Interviewer: The target is the head-to-tail stopper, with this sequence: MSMIDRFFVWPIIVERHLGGNARGKSFAVPDTSLKAKVTIGRELITDADGREVVTTARISLPVGTPRIPAESLVTLPDRFGGSKVRVVAEAVRDSGRPALPKFYRLDLS

The starting nanobody is: QLQLVESGGGLVQAGGSMRLSCAASRNIADDLIGWHRQAPGKQRELVAKILGRNTDYADSVKGRFTISRDNTKNTVYLQMNSLKVEDTAVYYCAAFDFDNDKEYWGQGTQVTVSS

Backbone model:
């Protein structure tokens, strides 16, 4: 059990992006089982396509969390505005150093 | 930004005790704070870490060292008892700001344990 697991306390709702077709994007049924650490703030990042995007929030989750790909939707708790936001980037943060935590980060817009 | 300043190091005889302090320039209640040490010719190693009420220690110091904090003073301590010559090192305070993915380091304080 990681020391940082105590910070994954905010319930979120995740609708994983399954892909797009001529009728639009499709999403998996909502996953209501996840809890995250939520950080609100603007940040300029580079997405997977090399484009600059201003994010409005970041969430962190345990490294074993089933993948939440770009274009997935995340509903944040009301205390953070209650917005449904789009996943812009995903990454596992793992420095390889035992002193530092490992976690799964999503940047949201 | 976060600045960390270590103090309390010096010369101590084996079997003695010493307390190190790490003063932070802001509230660090949500930061993962660690004491690391680097002996001459060796790689820097984690000695102890604290996040909230949870602590963890390197095996080599368990039972002898205690990490603690005083959030009203934004200060983390390392109490070192039953010191051994092999505890001689520069001791560094480090903080990991989980929200911003940033790591901050103090400049270090020398601890020398004489036999």
């Amino acid at each position: 059990m990681s020391m940082i697991d105590r910070f994954f306390v905010w319930p979120i709702i995740v609708e994983r992006h399954l892909g797009g077709n001529a009728r639009g994007k499709s999403f998996a049924v909502p996953d209501t089982s996840l809890k995250a650490k939520v950080t609100i703030g603007r940040e300029l990042i580079t997405d997977a396509d090399g484009r600059e995007v201003v994010t409005t929030a970041r969430i962190s989750l345990p490294v074993g969390t089933p993948r939440i790909p770009a274009e997935s939707l995340v509903t944040l708790p009301d205390r953070f505005g209650g917005s449904k936001v789009r996943v812009v980037a995903e990454a596992v943060r793992d420095s390889g150093r035992p002193a530092l935590p490992k976690f799964y980060r999503l940047d949201l817009s | 930004q976060l600045q960390l300043v270590e103090s309390g190091g010096g010369l101590v005889q084996a079997g003695g005790s010493m307390r190190l302090s790490c003063a932070a320039s802001r509230n660090i209640a949500d930061d993962l704070i660690g004491w690391h040490r680097q002996a001459p010719g060796k790689q820097r190693e984690l000695v102890a870490k604290i996040l909230g009420r949870n602590t963890d220690y390197a095996d080599s110091v368990k039972g002898r060292f205690t990490i603690s904090r005083d959030n009203t003073k934004n200060t983390v301590y390392l109490q070192m008892n039953s010191l051994k010559v092999e505890d001689t090192a520069v001791y560094y305070c480090a903080a990991f700001d989980f929200d911003n993915d940033k790591e901050y380091w103090g400049q270090g304080t020398q601890v020398t344990v004489s036999s």

Designer: All structures and outcomes here are computed predictions, and none has been checked by experiment.

Interviewer: Numbering each chain sequentially, what does the binder mutation D30G do?

Designer: Asp30, in CDR1, rests against the target's Phe7. With glycine there, predicted binding is reduced, and no reliable bound arrangement emerges. Losing the side chain probably costs that contact and may also loosen the loop.

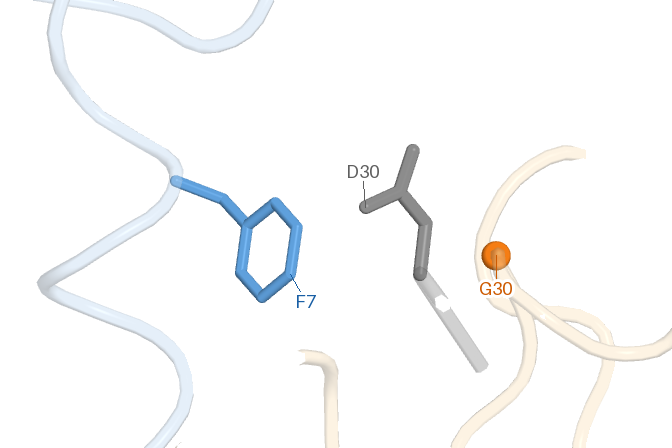
D30G beside target Phe7, with the old side chain in gray, the new one in orange and target residues in blue. Throughout, dashed lines are the polar contacts of just the one model drawn; the text counts only contacts that most of the models share.

Interviewer: What about F98A, in CDR3?

Designer: Phe98 sits among the target's Ile4, Phe7, Phe8, Lys37, Ser60 and Phe103, with a backbone hydrogen bond to target Arg105. The alanine candidate is expected to be a weaker binder. Its placement is uncertain, but a methyl group presumably cannot fill the largely hydrophobic space the ring occupies.

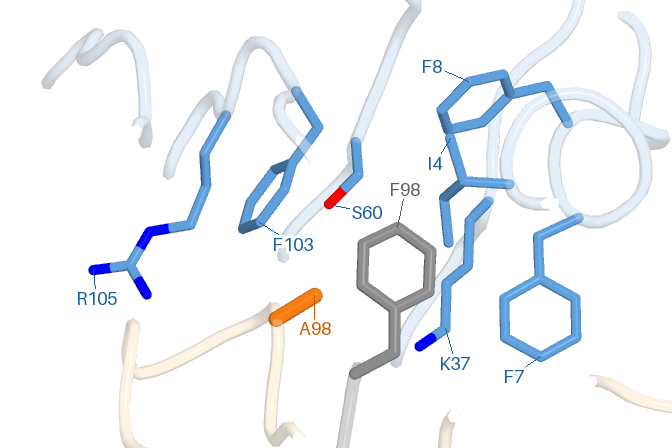
F98A among target Ile4, Phe7, Phe8, Lys37, Ser60, Phe103 and Arg105.

Interviewer: How does E103H fare?

Designer: The binder's Glu103, in CDR3, forms a salt bridge with target Arg97 and leans on target Leu100. Predicted affinity is lower with histidine, and the complex is poorly defined. Histidine is mostly uncharged at neutral pH, so it is probably a poor partner for arginine.

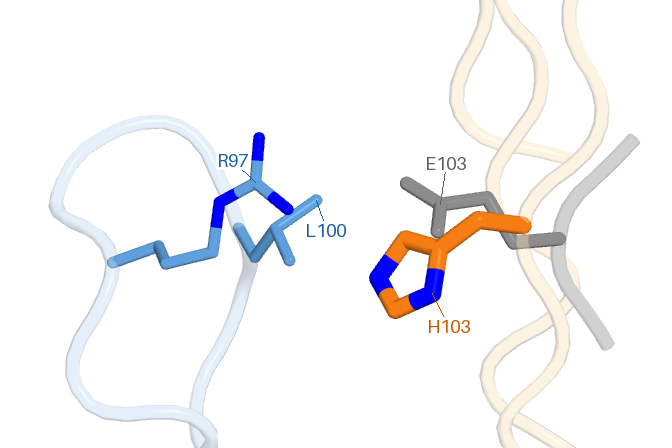
E103H with target Arg97 and Leu100.

Interviewer: And E103M?

Designer: This replaces the same glutamate beside target Arg97 and Leu100, and predicted binding is again reduced. There is no dependable structure to inspect. Methionine could in principle pack against leucine, but that apparently does not make up for the charge.

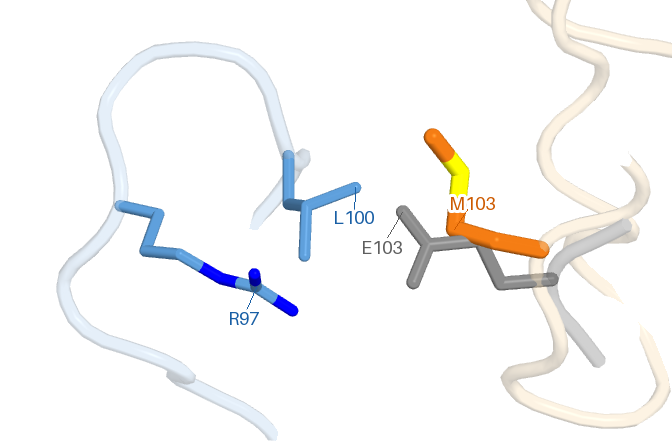
E103M with target Arg97 and Leu100.

Interviewer: What happens with F96T?

Designer: Phe96, in CDR3, lies against the target's Leu100, Pro101 and Phe103. Threonine gives lower predicted affinity, so the starting design remains the baseline. The candidate cannot be placed with confidence; a small polar side chain likely covers this nonpolar patch less well.

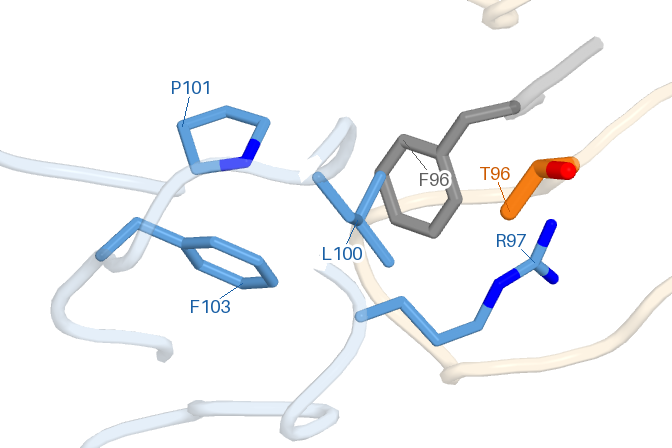
F96T near target Arg97, Leu100, Pro101 and Phe103.

Interviewer: What does D101E do?

Designer: Asp101, in CDR3, makes salt bridges with target Arg93 and Arg105 and touches target Phe103. Predicted binding is greatly improved, and this candidate becomes the baseline. Glutamate keeps those interactions and also packs against both arginines, suggesting that the extra methylene gives the charge a more comfortable reach.

Elsewhere, binder Asp30 gains a salt bridge to target Arg6, and framework Leu46 meets target Pro98. Binder Leu32 loses target Met3, and binder Phe98 loses its backbone bond to Arg105.

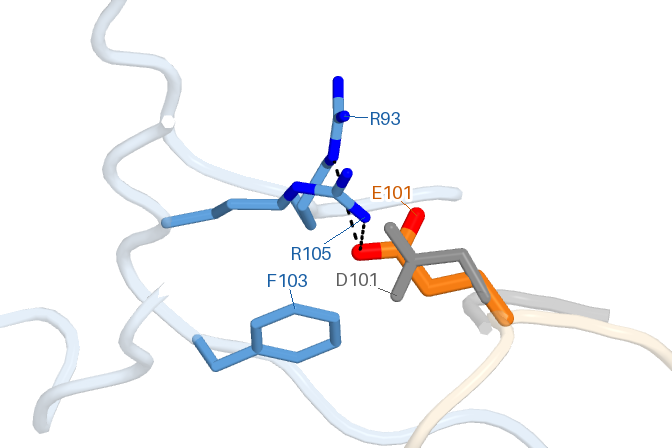
D101E with target Arg93, Phe103 and Arg105.

Interviewer: How about R53T?

Designer: Arg53, in CDR2, has no lasting contact with the target. Predicted binding is essentially unchanged, and the mutation is not kept. Threonine does not engage the target either, which probably explains the indifference.

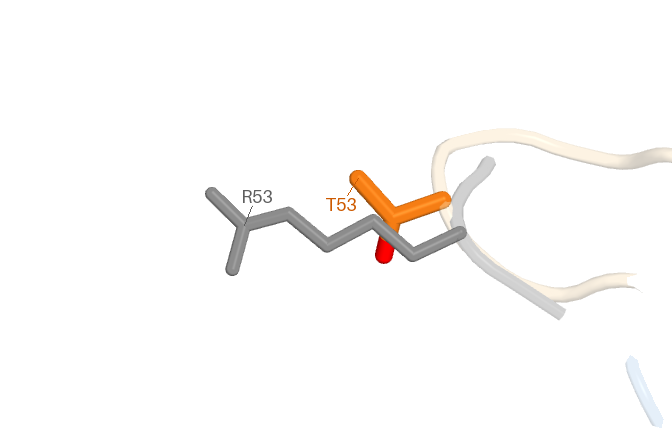
R53T, with no target residue near enough to be drawn.

Interviewer: What comes of D99Y?

Designer: Asp99, in CDR3, has a salt bridge with target Lys37 and a backbone hydrogen bond to target Arg58. This candidate is expected to be a much weaker binder. It finds no convincing position on the target, plausibly because tyrosine both removes the charge and demands more room.

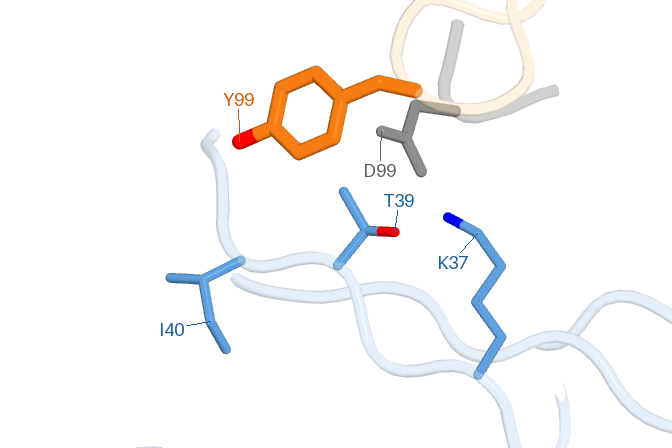
D99Y laid onto the baseline's pose, with target Lys37, Thr39 and Ile40.

Interviewer: And L32I, in CDR1?

Designer: In the baseline, Leu32 touches target Pro101. Predicted affinity is higher with isoleucine, so L32I is carried forward alongside D101E. The new residue touches the same proline, and the contacts do not explain the gain.

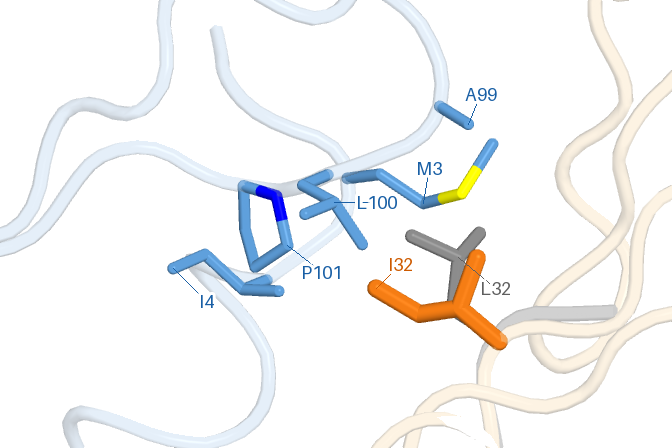
L32I near target Met3, Ile4, Ala99, Leu100 and Pro101.

Interviewer: How does D99W compare with that baseline?

Designer: Here the binder's Asp99 pairs with target Lys37, hydrogen-bonds to target Thr39 and makes its backbone bond to target Arg58. Predicted binding is sharply reduced. Tryptophan loses these polar links and lies against the target's Ile4, Phe7, Phe8, Lys37, Ser60 and Phe103, the surface that binder Phe98 uses.

Other binder residues shift: Phe98 picks up target Pro101 as Phe96 loses it, Asn100 bonds to target Arg58, and Leu46 and Leu51 lose target Pro98 and Arg6, respectively. As with tyrosine, lost charge and added bulk are the likely causes.

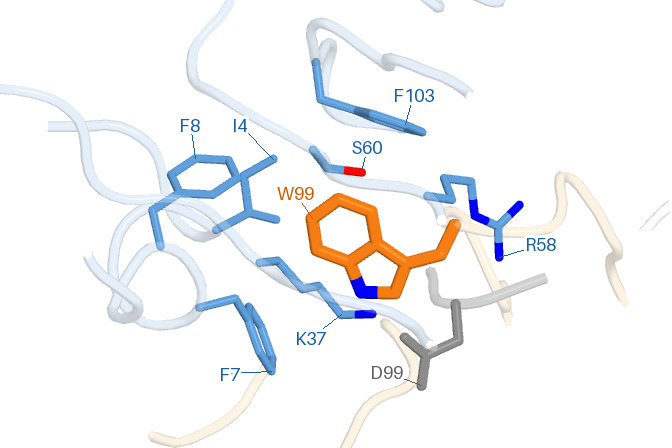
D99W among target Ile4, Phe7, Phe8, Lys37, Arg58, Ser60 and Phe103.

Interviewer: What about N100S?

Designer: Asn100, in CDR3, only grazes target Arg58. The serine candidate is expected to be a stronger binder and becomes the baseline. Serine makes no persistent contact itself, but neighbouring Glu101 gains a salt bridge to Arg58, while giving up its packing against target Arg93. The smaller residue may leave room for Arg58 to reach the glutamate.

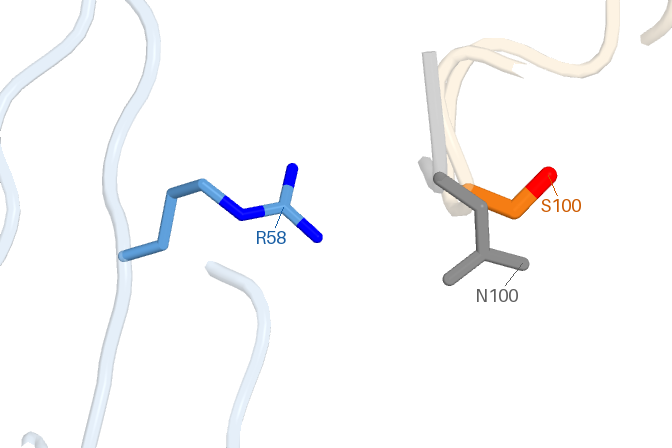
N100S beside target Arg58.

Interviewer: What is the effect of L51N?

Designer: Leu51, in CDR2, nestles against the target's Met3, Ile4, Arg6 and Phe7. Asparagine leaves predicted affinity lower. It still touches Met3 and hydrogen-bonds to that residue's backbone and to Arg6, but no longer meets Ile4 or Phe7. Polar groups must shed water to form such bonds, so these probably do not repay the lost hydrophobic packing.

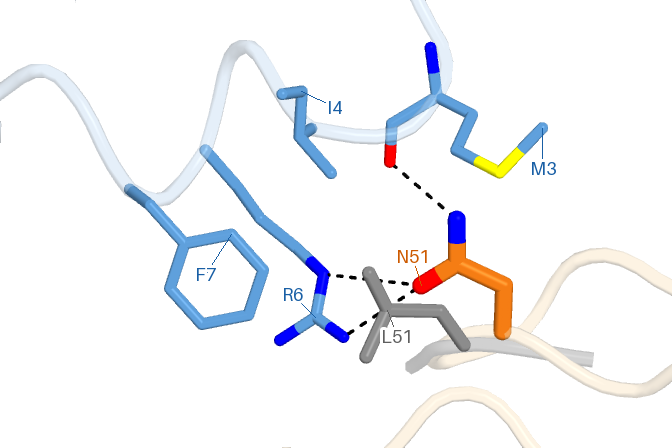
L51N with target Met3, Ile4, Arg6 and Phe7.

Interviewer: And F98E?

Designer: The binder's Phe98 is still surrounded by target Ile4, Phe7, Phe8, Lys37, Ser60 and Phe103. Predicted affinity is far lower with glutamate, and no trustworthy complex results. Even with Lys37 nearby, putting a charge among so much nonpolar surface is likely to be costly.

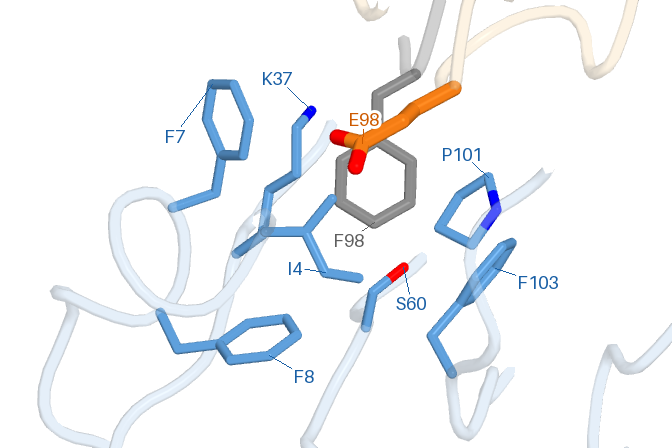
F98E laid onto the baseline's pose, with target Ile4, Phe7, Phe8, Lys37, Ser60, Pro101 and Phe103.

Interviewer: How does E101V turn out?

Designer: The binder's Glu101 now bridges to target Arg58, Arg93 and Arg105, and packs against target Phe103 and Arg105. With valine, predicted binding is reduced. Of those contacts, only Phe103 survives, so leaving the arginine cluster without this acid is the probable cause.

Binder Asp30 also loses its bridge to target Arg6, binder Asp99 trades its bond to Arg58 for contact with target Thr39, and binder Phe96 reaches target Phe103.

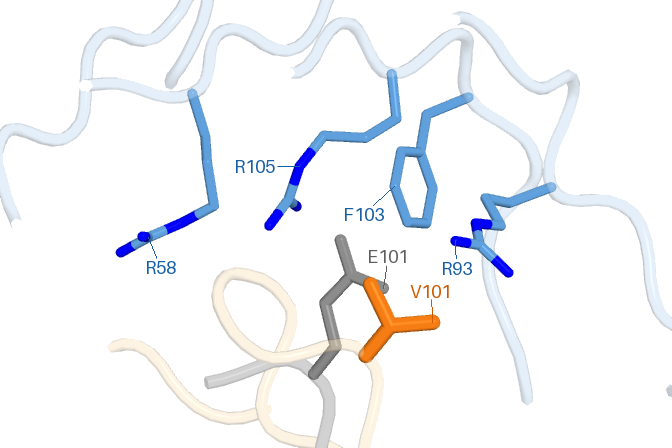
E101V with target Arg58, Arg93, Phe103 and Arg105.

Interviewer: What does E103Q do?

Designer: Binder Glu103 holds its salt bridge to target Arg97 in this baseline. The glutamine version is expected to be a weaker binder. It merely brushes target Leu100, and binder Glu101 loses target Arg58, although binder Asp99 gains a hydrogen bond to target Thr39. Glutamine has nearly the shape of glutamate, which points to charge as what matters.

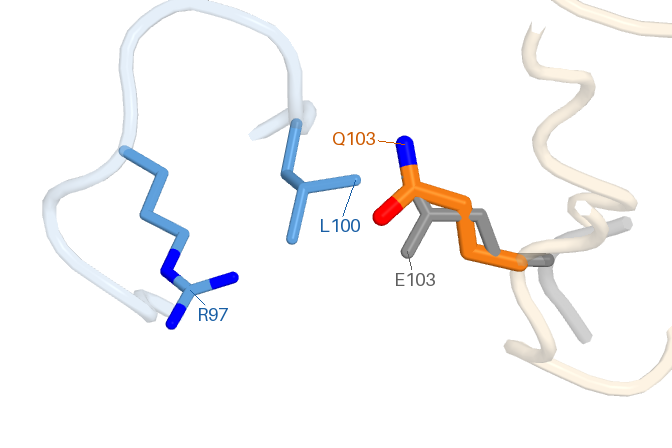
E103Q with target Arg97 and Leu100.

Interviewer: What about K49R, in CDR2?

Designer: Lys49 lies against target Met3 and hydrogen-bonds to the backbone of target Pro98. Predicted affinity is lower with arginine. It keeps both contacts and adds a bond to the backbone of target Ala99, while binder Leu46 loses Pro98. The broader tip may disturb that packing, though the contacts give no clear explanation.

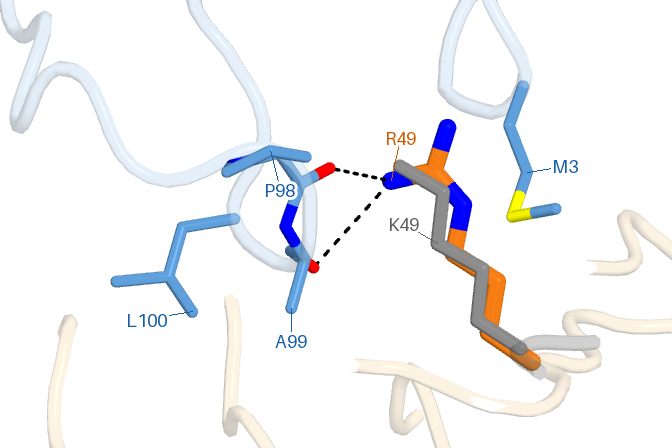
K49R near target Met3, Pro98, Ala99 and Leu100.

Interviewer: How does E103N fare?

Designer: The residue replaced is again the glutamate paired with target Arg97. Predicted binding is greatly reduced. As with glutamine, the side chain just skims target Leu100, binder Glu101 loses target Arg58, and binder Asp99 bonds to target Thr39. Lost charge fits every replacement here. Asparagine's shorter reach might add to the penalty, but the contacts do not show why it is larger.

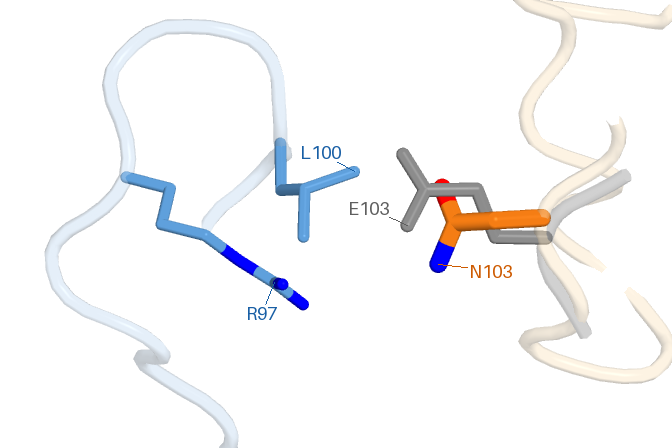
E103N with target Arg97 and Leu100.

Interviewer: And F98Y?

Designer: This adds a hydroxyl to the ring lying among target Ile4, Phe7, Phe8, Lys37, Ser60 and Phe103. The candidate is expected to be a far weaker binder. Tyrosine keeps most of those neighbours but exchanges Phe8 for target Pro101, and binder Glu101 loses its bridge to target Arg58. Taken with alanine and glutamate, this suggests a site that suits a plain nonpolar ring and accommodates a hydroxyl poorly.

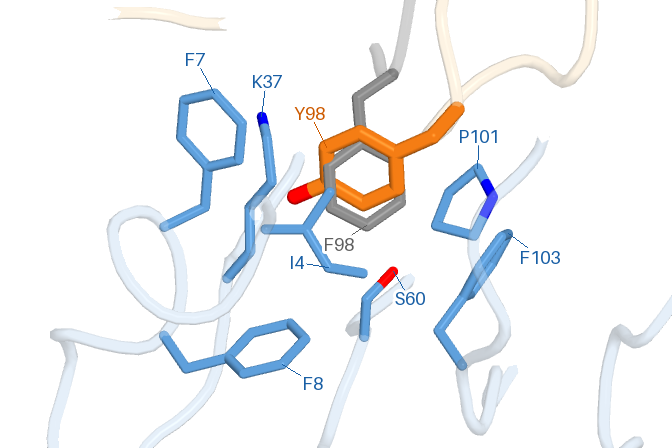
F98Y among target Ile4, Phe7, Phe8, Lys37, Ser60, Pro101 and Phe103.

Interviewer: What happens with K49M?

Designer: Binder Lys49 touches target Met3 and bonds to the backbone of target Pro98. With methionine, predicted binding is reduced. It packs against target Met3 and Ala99 but loses the hydrogen bond, and binder Phe98 loses target Phe8. Since arginine also falls short, the position may need both a slender chain and a hydrogen-bond donor.

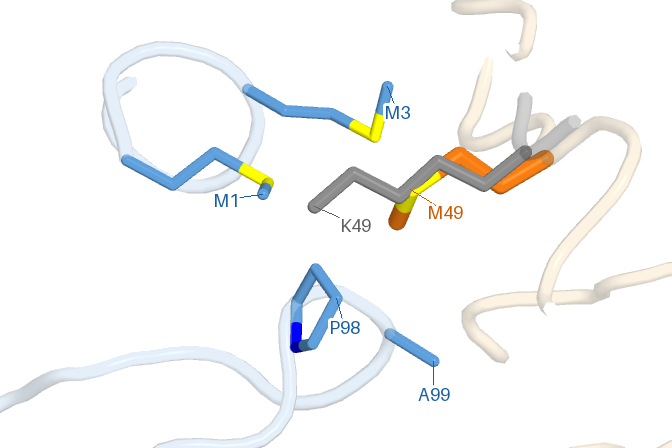
K49M near target Met1, Met3, Pro98 and Ala99.

Interviewer: Which design comes out best overall?

Designer: The one carrying L32I/N100S/D101E. Its predicted binding is much improved over the start, and its interface is modelled with confidence. Its sequence is: QLQLVESGGGLVQAGGSMRLSCAASRNIADDIIGWHRQAPGKQRELVAKILGRNTDYADSVKGRFTISRDNTKNTVYLQMNSLKVEDTAVYYCAAFDFDSEKEYWGQGTQVTVSS

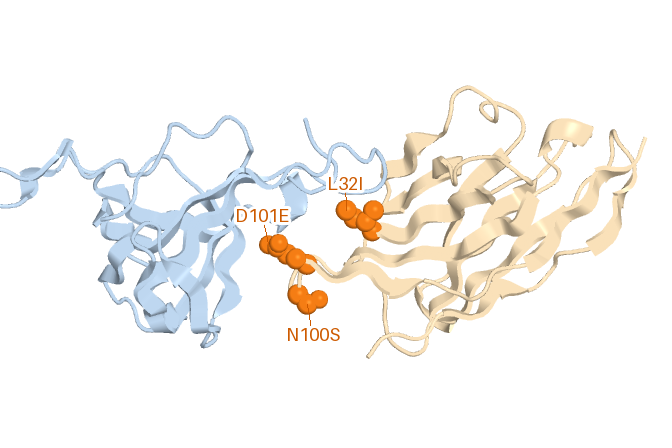
The whole final complex, with the target in pale blue, the binder in pale orange and the L32I/N100S/D101E side chains as orange spheres.

Interviewer: So what does this target want from a binder?

Designer: The predictions favor hydrophobic packing bordered by well-placed acids. On the binder, Phe98 fills the site around target Ile4, Phe7, Phe8 and Phe103, Phe96 covers target Leu100 and Pro101, and Leu51 lies along the target's N-terminal stretch. Isoleucine is preferred to leucine at binder position 32, and lysine to arginine or methionine at 49.

The binder's acids answer the target's basic residues: Glu101 reaches Arg58, Arg93 and Arg105, Asp99 pairs with Lys37, Glu103 with Arg97, and Asp30 with Arg6. Length appears to count as well as charge, since glutamate at binder position 101 gives the largest predicted gain, and a small serine beside it helps.

The predictions argue against neutralizing those acids, putting a bulky aromatic at binder position 99, or making the hydrophobic side chains smaller or more polar, even by a hydroxyl on Phe98. New contacts alone are a poor guide, because several candidates gain them and still have lower predicted affinity.